Side-chain changes in a minibinder against a Ceetrepovirus minor tail protein

The target was the minor tail protein from Ceetrepovirus.

Target sequence: MAVAQLIETDLLELTQLARSNQGRKIAHNTYIHAGSHGLELTYHGNRIMFKPYGGLHYEMTNAGWHTVTTAGRLHQLTRANGGGMVNIKGGVMRYISPSGTVHEMIVPLLIDMRTGEVINP

Starting binder sequence: SREEKEEDARFLITVLPAQIARGVPLSKRKLSRVLKLAAESGNSELADRARAIVENAPNVSPEDKARLLARFEEWRRQ

Backbone model:
């Protein structure tokens, strides 16, 4: 099953899977895991998303990989959860929030799940 | 557990209205899930809030709303 199909079901289902405390493959090289402090999503063994329990935000990162495949996973994640777009320009991955603000993905971004906007600049 | 369902329902009830107001596409599966969680939580405030979200959901046919709400009432009677 493709990541887009699973993530498009919603973060609610991902949260429920995390509560089963069971690692689960949701797409090629893409896994979810319920950690002690929140839901983790990994791609090629690198954490690219962390959603703390009880929070209304998630952390998004490319783990240092400015690649088309990582951008694709992050784009599907954000679009399925009410967020903006992820693409690569000039070798640098960036998140374009719903308001149109461009954020280079040099450090992890905190995304507000209600607005899709970055909480930490 | 009921506490976990309440927590999940409250999360989705908080997030969904803001996303809907921005025009984020809304699936019937997500609506069904917020109703089920709210009903199974046993919290009547969350149940009322979940019902309102579905009743006011854009781009959902009246027939689909009726089906969702009928299932919701069944879940509440468990």
């Amino acid at each position: 099953m493709a990541v887009a199909q699973l993530i498009e079901t919603d973060l609610l289902e991902l949260t429920q899977l995390a509560r089963s405390n069971q690692g689960r493959k949701i797409a090629h090289n893409t896994y979810i895991h319920a950690g002690s402090h929140g839901l983790e999503l990994t791609y090629h063994g690198n954490r690219i998303m962390f959603k703390p329990y009880g929070g209304l935000h998630y952390e998004m990162t490319n783990a240092g990989w400015h690649t088309v495949t990582t951008a694709g996973r992050l784009h599907q994640l954000t679009r399925a959860n009410g967020g903006g777009m992820v693409n690569i320009k000039g070798g640098v991955m960036r998140y374009i929030s719903p308001s149109g603000t461009v954020h280079e993905m040099i450090v992890p971004l905190l995304i507000d799940m209600r607005t899709g906007e970055v909480i930490n600049p | 557990s009921r506490e976990e369902k309440e927590e999940d329902a409250r999360f989705l009830i908080t997030v969904l209205p803001a996303q809907i107001a921005r025009g984020v596409p809304l699936s019937k599966r997500k609506l069904s899930r917020v109703l089920k969680l709210a009903a199974e939580s046993g919290n009547s405030e969350l149940a009322d809030r979940a019902r309102a979200i579905v009743e006011n959901a854009p781009n959902v046919s009246p027939e689909d709303k009726a089906r969702l709400l009928a299932r919701f009432e069944e879940w509440r009677r468990q």

All structures and binding effects described here were computed and would need confirmation by experiment.

1. Variant p.Arg22Asp + p.Lys30Arg had far lower predicted affinity than the starting design. On the binder's first helix, Arg22 had hydrogen-bonded to the backbone of target Gly82, Arg114 and Thr115, while Lys30, on its second helix, had rested against target Asp10. The variant could not be placed reliably on the target. A short, acidic aspartate probably could not replace arginine as a donor to backbone carbonyls, although the two changes were not separated. The starting design remained the current lead.

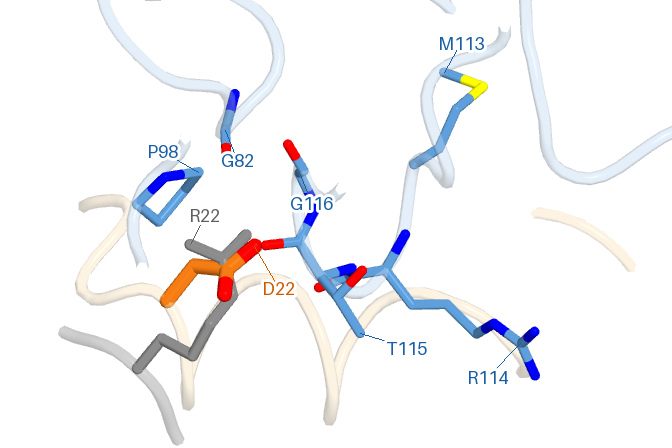
Binder p.Arg22Asp overlaid on the earlier pose, with the old side chain gray, the new one orange, and target residues including Gly82, Arg114 and Thr115 blue. Each close-up shows one of several predicted models, with close polar atoms joined by dashes; the text goes by what most predictions agree on, which may be fewer bonds.

2. Relative to the current lead, p.Phe11Tyr was predicted to disfavor complex formation. Binder Phe11, on the first helix, had nestled against target Lys51, Leu56 and Met113, but with tyrosine no dependable binding arrangement emerged. The added hydroxyl may have been awkward to accommodate in these largely nonpolar surroundings, at least in this design. The change was dropped.

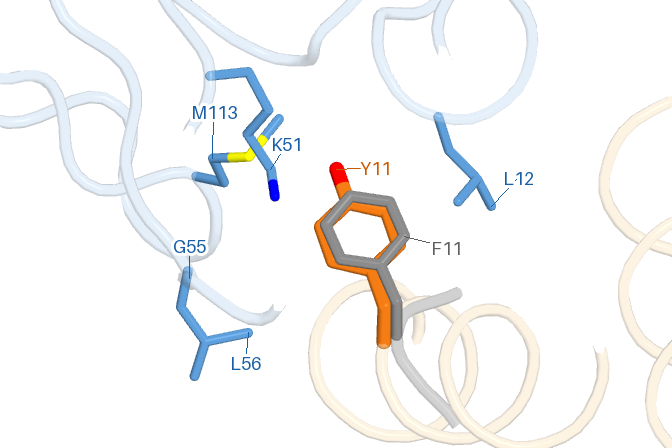
Binder p.Phe11Tyr beside target Leu12, Lys51, Leu56 and Met113.

3. The change p.Glu4Pro left modelled affinity about as it was. Glu4, near the start of the binder's first helix, had leaned on target Arg19. Proline made no persistent contact, while binder Val15 picked up one with target Arg114. The glutamate therefore seemed dispensable, and proline is often tolerated in a helix's first turn. The change was not kept.

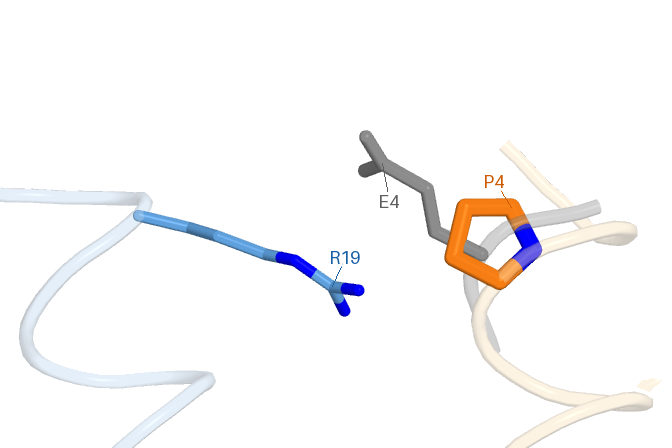
Binder p.Glu4Pro beside target Arg19.

4. Introduced into the current lead, p.Thr14Glu produced a gain in predicted binding. Both the old and the new side chain lay against target Leu56, so the contacts did not explain the difference. Glutamate generally suits a helix better than threonine and may have steadied the binder's first helix. This variant became the current lead.

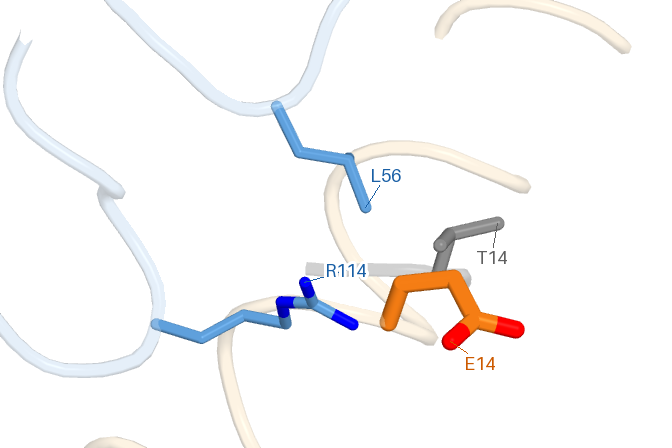
Binder p.Thr14Glu with target Leu56 and Arg114.

5. Against the target, the p.Glu7Tyr variant was predicted to perform worse than the current lead. Binder Glu7, on the first helix, had touched target Tyr53 and Gly54 and hydrogen-bonded to the latter's backbone. Tyrosine kept both interactions with Gly54 but lost Tyr53, while binder Val15 gained contact with target Arg114. A flexible, acidic side chain may have suited this loop better than a bulky ring. Glu7 was retained.

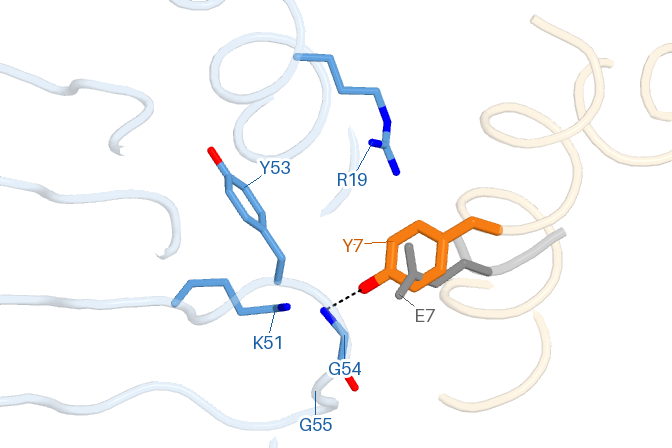
Binder p.Glu7Tyr with target Arg19, Tyr53 and Gly54.

6. For variant p.Asp8Asn + p.Arg22Lys, computed affinity was far below that of the current lead. Binder Asp8 had lain against target Leu12, and binder Arg22 had hydrogen-bonded to the backbone of target Gly82 and Arg114. No trustworthy model of the new complex was obtained. Lysine preserved the positive charge but lacked arginine's broad guanidinium group, which can bridge several carbonyls. That was a plausible cause, though Asn8 could also have contributed. Neither change was kept.

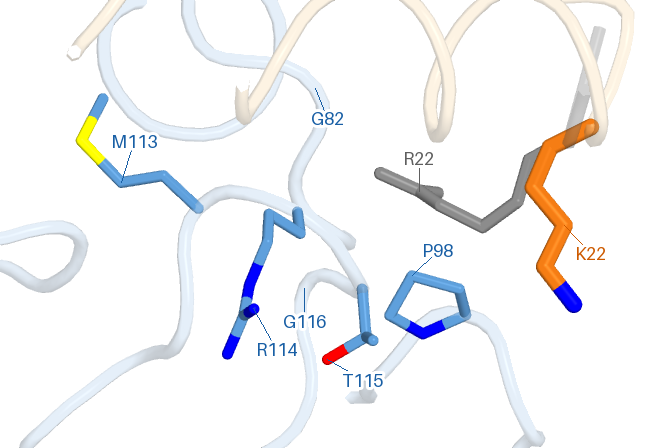
Binder p.Arg22Lys overlaid on the earlier pose, near target Gly82, Arg114 and Thr115.

7. Relative to the current lead, p.Glu4Leu seemed to leave modelled complex formation unaffected. Binder Glu4 had formed a salt bridge with target Arg19, which leucine only grazed. As with proline, giving up this interaction appeared to cost little, perhaps because water competes well with charge pairs near a helix end. The current lead stayed as it was.

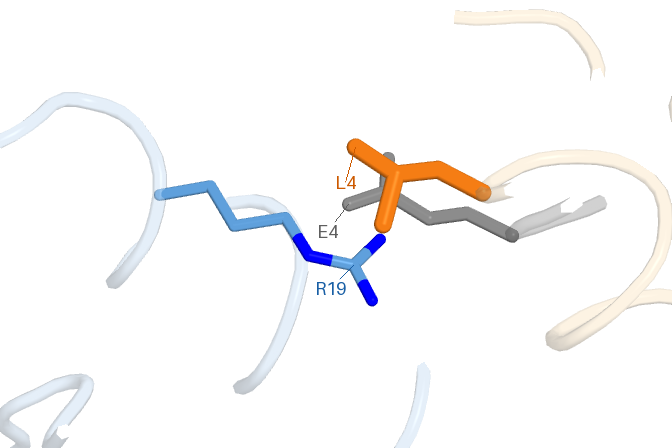
Binder p.Glu4Leu next to target Arg19.

8. Together, p.Phe11Tyr + p.Arg33Asn left predicted affinity essentially unchanged. Binder Tyr11 kept phenylalanine's contacts with target Lys51, Leu56 and Met113 and added Leu12 and Gly55. On the binder's second helix, position 33 exchanged a salt bridge to target Glu13 for a hydrogen bond to target Gln16. Binder Glu7 also lost its hydrogen bond to target Gly54. Tyrosine alone had been unfavorable, so Asn33 may have compensated, but the binder had since acquired Glu14 as well. The pair was not adopted.

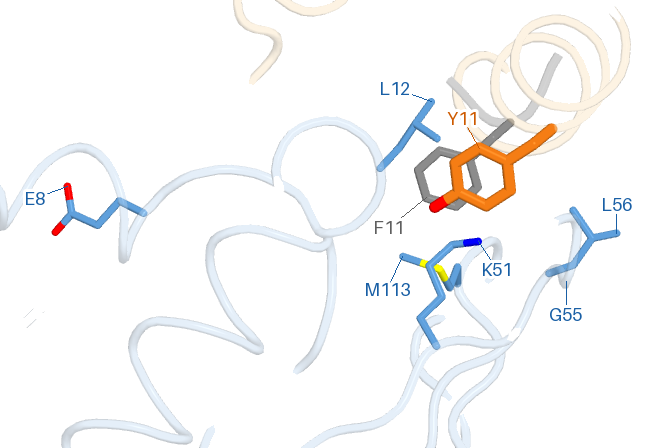
Binder p.Phe11Tyr among target Leu12, Lys51, Gly55, Leu56 and Met113.

9. Introduced into the current lead, p.Phe11Val produced a large gain in computed binding. Binder Val11 kept the contact with target Leu56 but traded target Lys51 and Met113 for Leu12 and Gly54. The gain came even though binder Glu7 lost its hydrogen bond to the Gly54 backbone. A compact nonpolar side chain may have let the helix settle against this surface better than either aromatic ring had. The variant, carrying Val11 and Glu14, became the current lead.

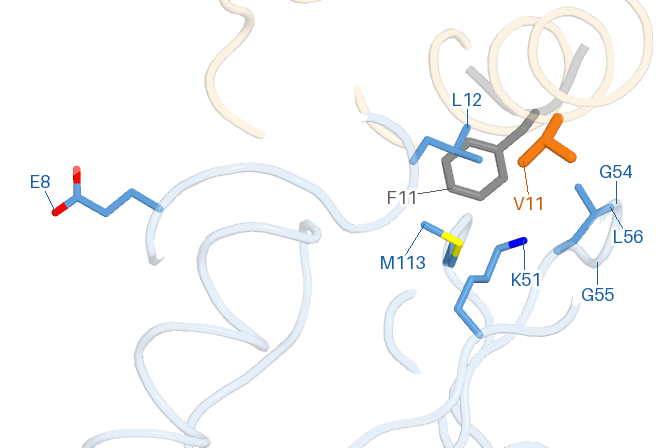
Binder p.Phe11Val among target Leu12, Lys51, Gly54, Leu56 and Met113.

10. The p.Arg22Ile variant performed far worse against the target than the current lead in the predictions. Binder Arg22 had donated hydrogen bonds to the backbone of target Gly82, Arg114 and Thr115, and with isoleucine the binder found no convincing position. Because this change stood alone, it tied the loss to position 22, most likely because a hydrocarbon side chain could supply none of those bonds. Arginine was retained.

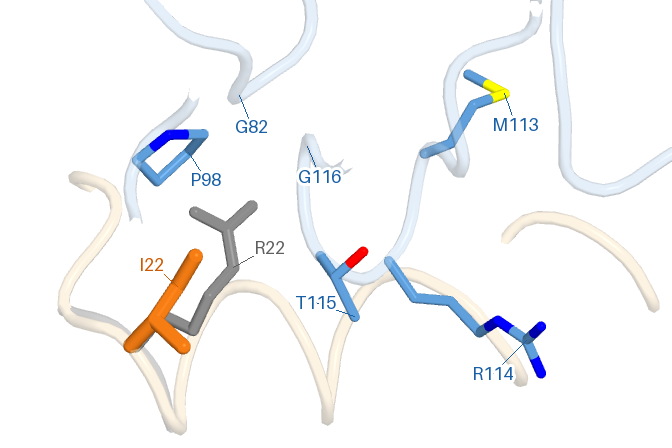
Binder p.Arg22Ile superimposed on the earlier pose, with target Gly82, Arg114 and Thr115.

11. Variant p.Glu7Met + p.Arg22Gln had much lower expected affinity than the current lead. Binder Glu7 had formed a salt bridge with target Arg19, and binder Arg22 had held the target loops around Gly82 and Arg114. The new complex was too uncertain for its contacts to be read. Methionine had no charge to offer, and glutamine probably lacked arginine's reach, but the loss could not be divided between them. Both changes were discarded.

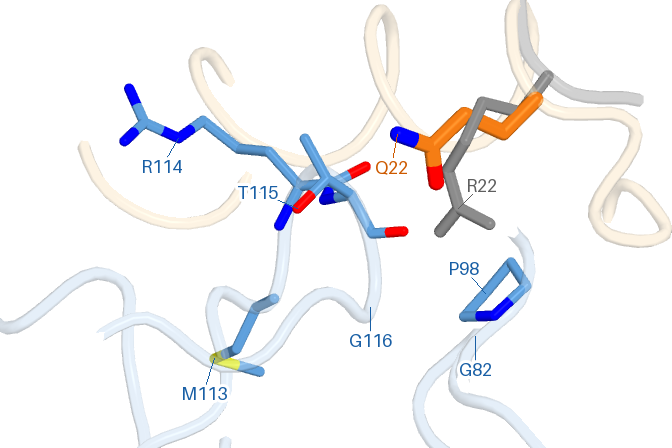
Binder p.Arg22Gln overlaid on the earlier pose, beside target Gly82, Arg114 and Thr115.

12. Compared with the current lead, p.Arg22Ala was predicted to disfavor complex formation. Binder Ala22 made no lasting contact, so the hydrogen bonds to the target backbone and the packing against target Thr115 disappeared. The setback was smaller than with isoleucine, possibly because alanine removed these interactions without adding branched bulk. The change was rejected.

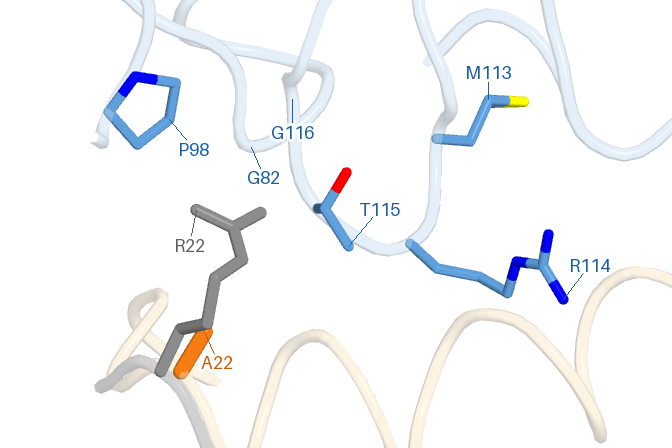
Binder p.Arg22Ala with target Gly82, Arg114 and Thr115.

13. The change p.Asp8Thr left computed affinity roughly where it stood. On the binder's first helix, Asp8 had made a salt bridge with target Arg19, whereas threonine only brushed target Leu12, Gln16 and Arg19. This charge pair apparently contributed little overall. The current lead was unchanged.

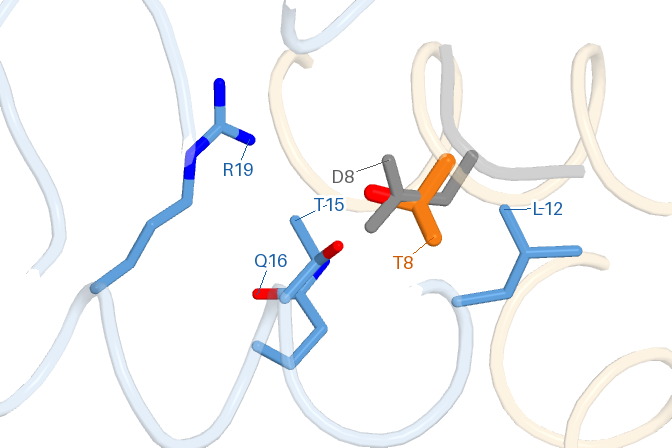
Binder p.Asp8Thr near target Leu12, Gln16 and Arg19.

14. Placed in the current lead, p.Val15Ala produced a large loss in predicted binding. Binder Val15, one helical turn beyond Val11, had sat against target Met113 and Arg114. Alanine made only glancing contact with target Leu56 and Arg114. Removing two methyl groups probably left the middle of the interface underfilled, so the benefit of a smaller residue at position 11 did not extend here. Val15 was retained.

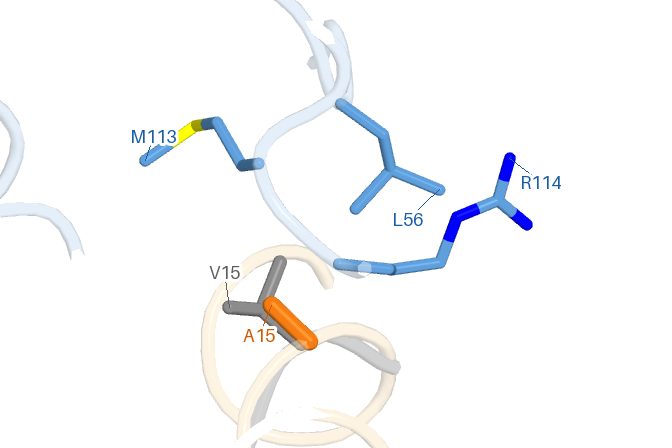
Binder p.Val15Ala with target Leu56, Met113 and Arg114.

15. Against the target, the p.Asp8His variant was modelled as performing on par with the current lead. Binder His8 gave up the salt bridge to target Arg19, but hydrogen-bonded to the backbone of target Leu12 and lay against Leu12 and Gln16. Taken with the threonine result, this suggested a tolerant position where new contacts did not necessarily bring an advantage. The change was not carried forward.

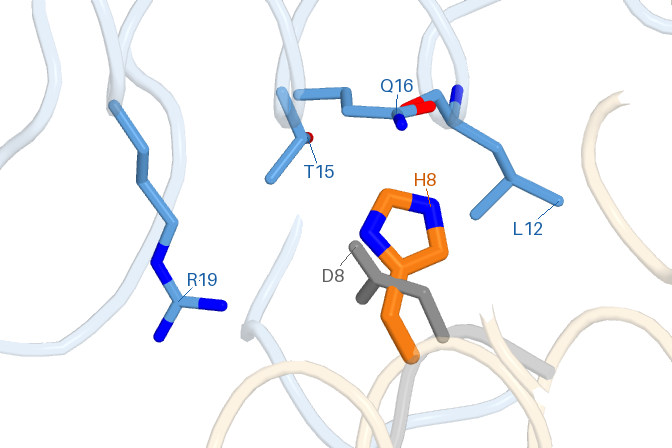
Binder p.Asp8His beside target Leu12, Gln16 and Arg19.

16. Variant p.Glu7Phe had lower predicted affinity than the current lead. Binder Phe7 still met target Tyr53 and Gly54, as glutamate had, but could not form the salt bridge with target Arg19. Both aromatic replacements had now fared worse, which pointed to a preference for negative charge, flexibility or both. Glu7 stayed in place.

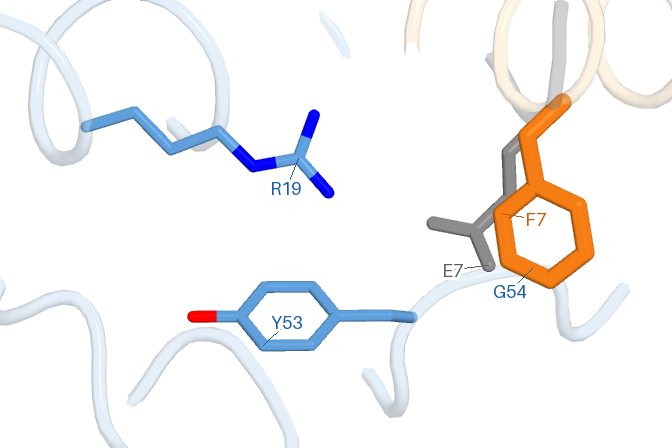
Binder p.Glu7Phe near target Arg19, Tyr53 and Gly54.

17. Relative to the current lead, p.Glu4Leu + p.Arg33Leu was predicted to favor complex formation. Binder Leu4 scarcely reached target Arg19, on which glutamate had rested, while binder Leu33 lay against target Glu13 and Gln16, as arginine had. Binder Val15 gained contact with target Leu12, and binder Lys30 with target Glu13. Leucine may have suited the methylene groups of target Glu13 and Gln16. The neutral result for Leu4 alone hinted that Leu33 mattered more, but that test used an earlier design, and Leu33 was never tried singly. The double variant became the current lead.

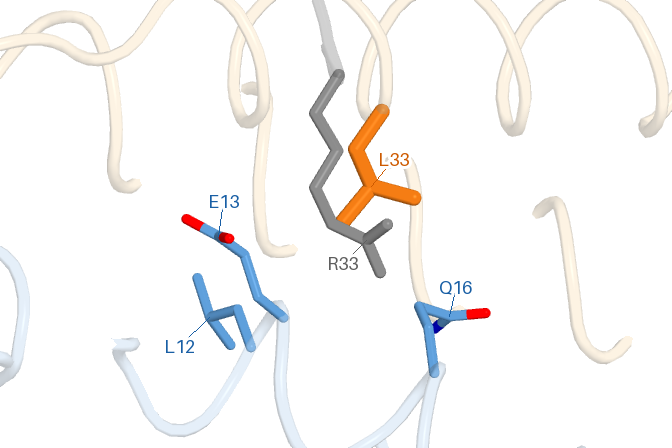
Binder p.Arg33Leu with target Leu12, Glu13 and Gln16.

18. The combination p.Arg22Glu + p.Leu33His greatly weakened predicted affinity. Binder Glu22 lost arginine's hydrogen bonds to the target backbone and merely skimmed target Arg114. Binder His33 preserved the contacts with target Glu13 and Gln16, although binder Lys30 no longer touched Glu13. The earlier single changes made position 22 the likelier cause, without excluding a cost from histidine. Neither change was kept.

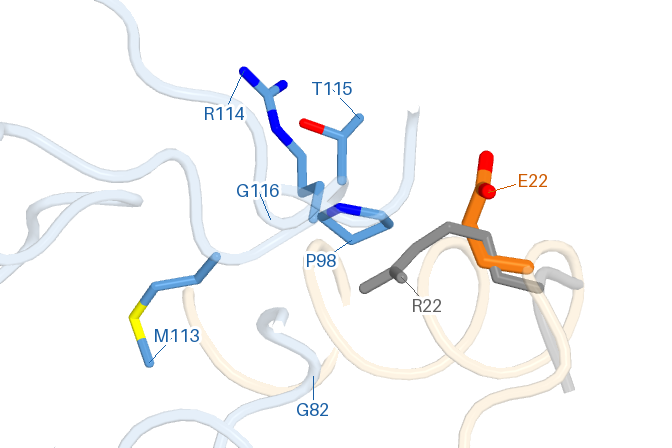
Binder p.Arg22Glu near target Gly82, Arg114 and Thr115.

19. Introduced into the current lead, p.Val15Pro produced a loss in modelled binding. Binder Pro15 kept contact with target Met113 but exchanged target Leu12 for Arg114. Binder Glu7 parted from target Tyr53, and binder Gln19 lost its hydrogen bond to the backbone of target Asn81. New contacts from binder Asp8 to target Gln16 and from binder Arg29 to target Thr9 evidently did not compensate. Proline, which lacks a backbone amide hydrogen, may have distorted the first helix. The change was dropped.

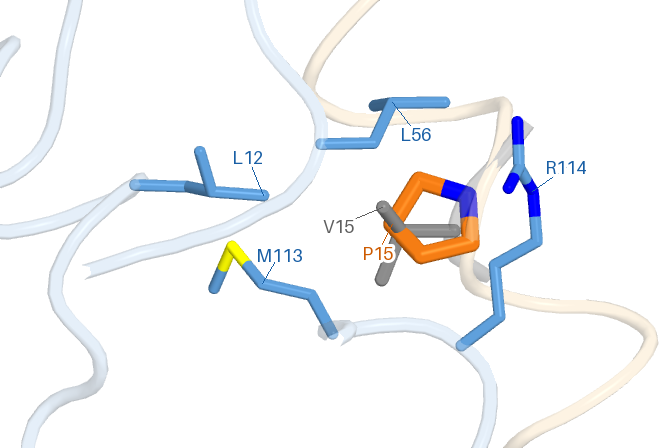
Binder p.Val15Pro among target Leu12, Leu56, Met113 and Arg114.

The best design overall was variant 17, which carried p.Glu4Leu + p.Phe11Val + p.Thr14Glu + p.Arg33Leu. It was predicted to bind far better than the starting design, and its interface was modelled with confidence.

Final binder sequence: SRELKEEDARVLIEVLPAQIARGVPLSKRKLSLVLKLAAESGNSELADRARAIVENAPNVSPEDKARLLARFEEWRRQ

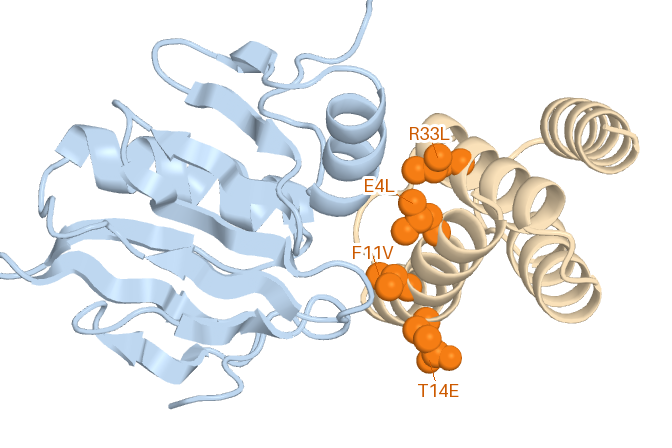
The whole final complex, with the target pale blue, the binder pale orange, and side chains that differ from the start as orange spheres.

Against this target, the predictions favored a first helix that combined compact nonpolar packing with hydrogen bonds to the target's backbone. Binder Arg22 engaged target Gly82, Arg114 and Thr115, and every variant without it fared worse. Binder Gln19, which was never varied, added bonds to target Asn81 and Met113. Valine was preferred at binder positions 11 and 15, facing the patch formed by target Leu12, Leu56 and Met113. Glutamate was preferred at binder position 7, beside target Tyr53 and Gly54, and at position 14, beside target Leu56.

On the binder's second helix, the favored design placed Leu33, introduced together with Leu4, against target Glu13 and Gln16, while binder Arg29 and Lys30 formed salt bridges with target Glu13 and Asp10, respectively. Binder positions 4 and 8 tolerated each single change tried. The predictions argued against replacing the binder's Arg22, putting aromatic rings at its positions 7 or 11, and using alanine or proline at position 15.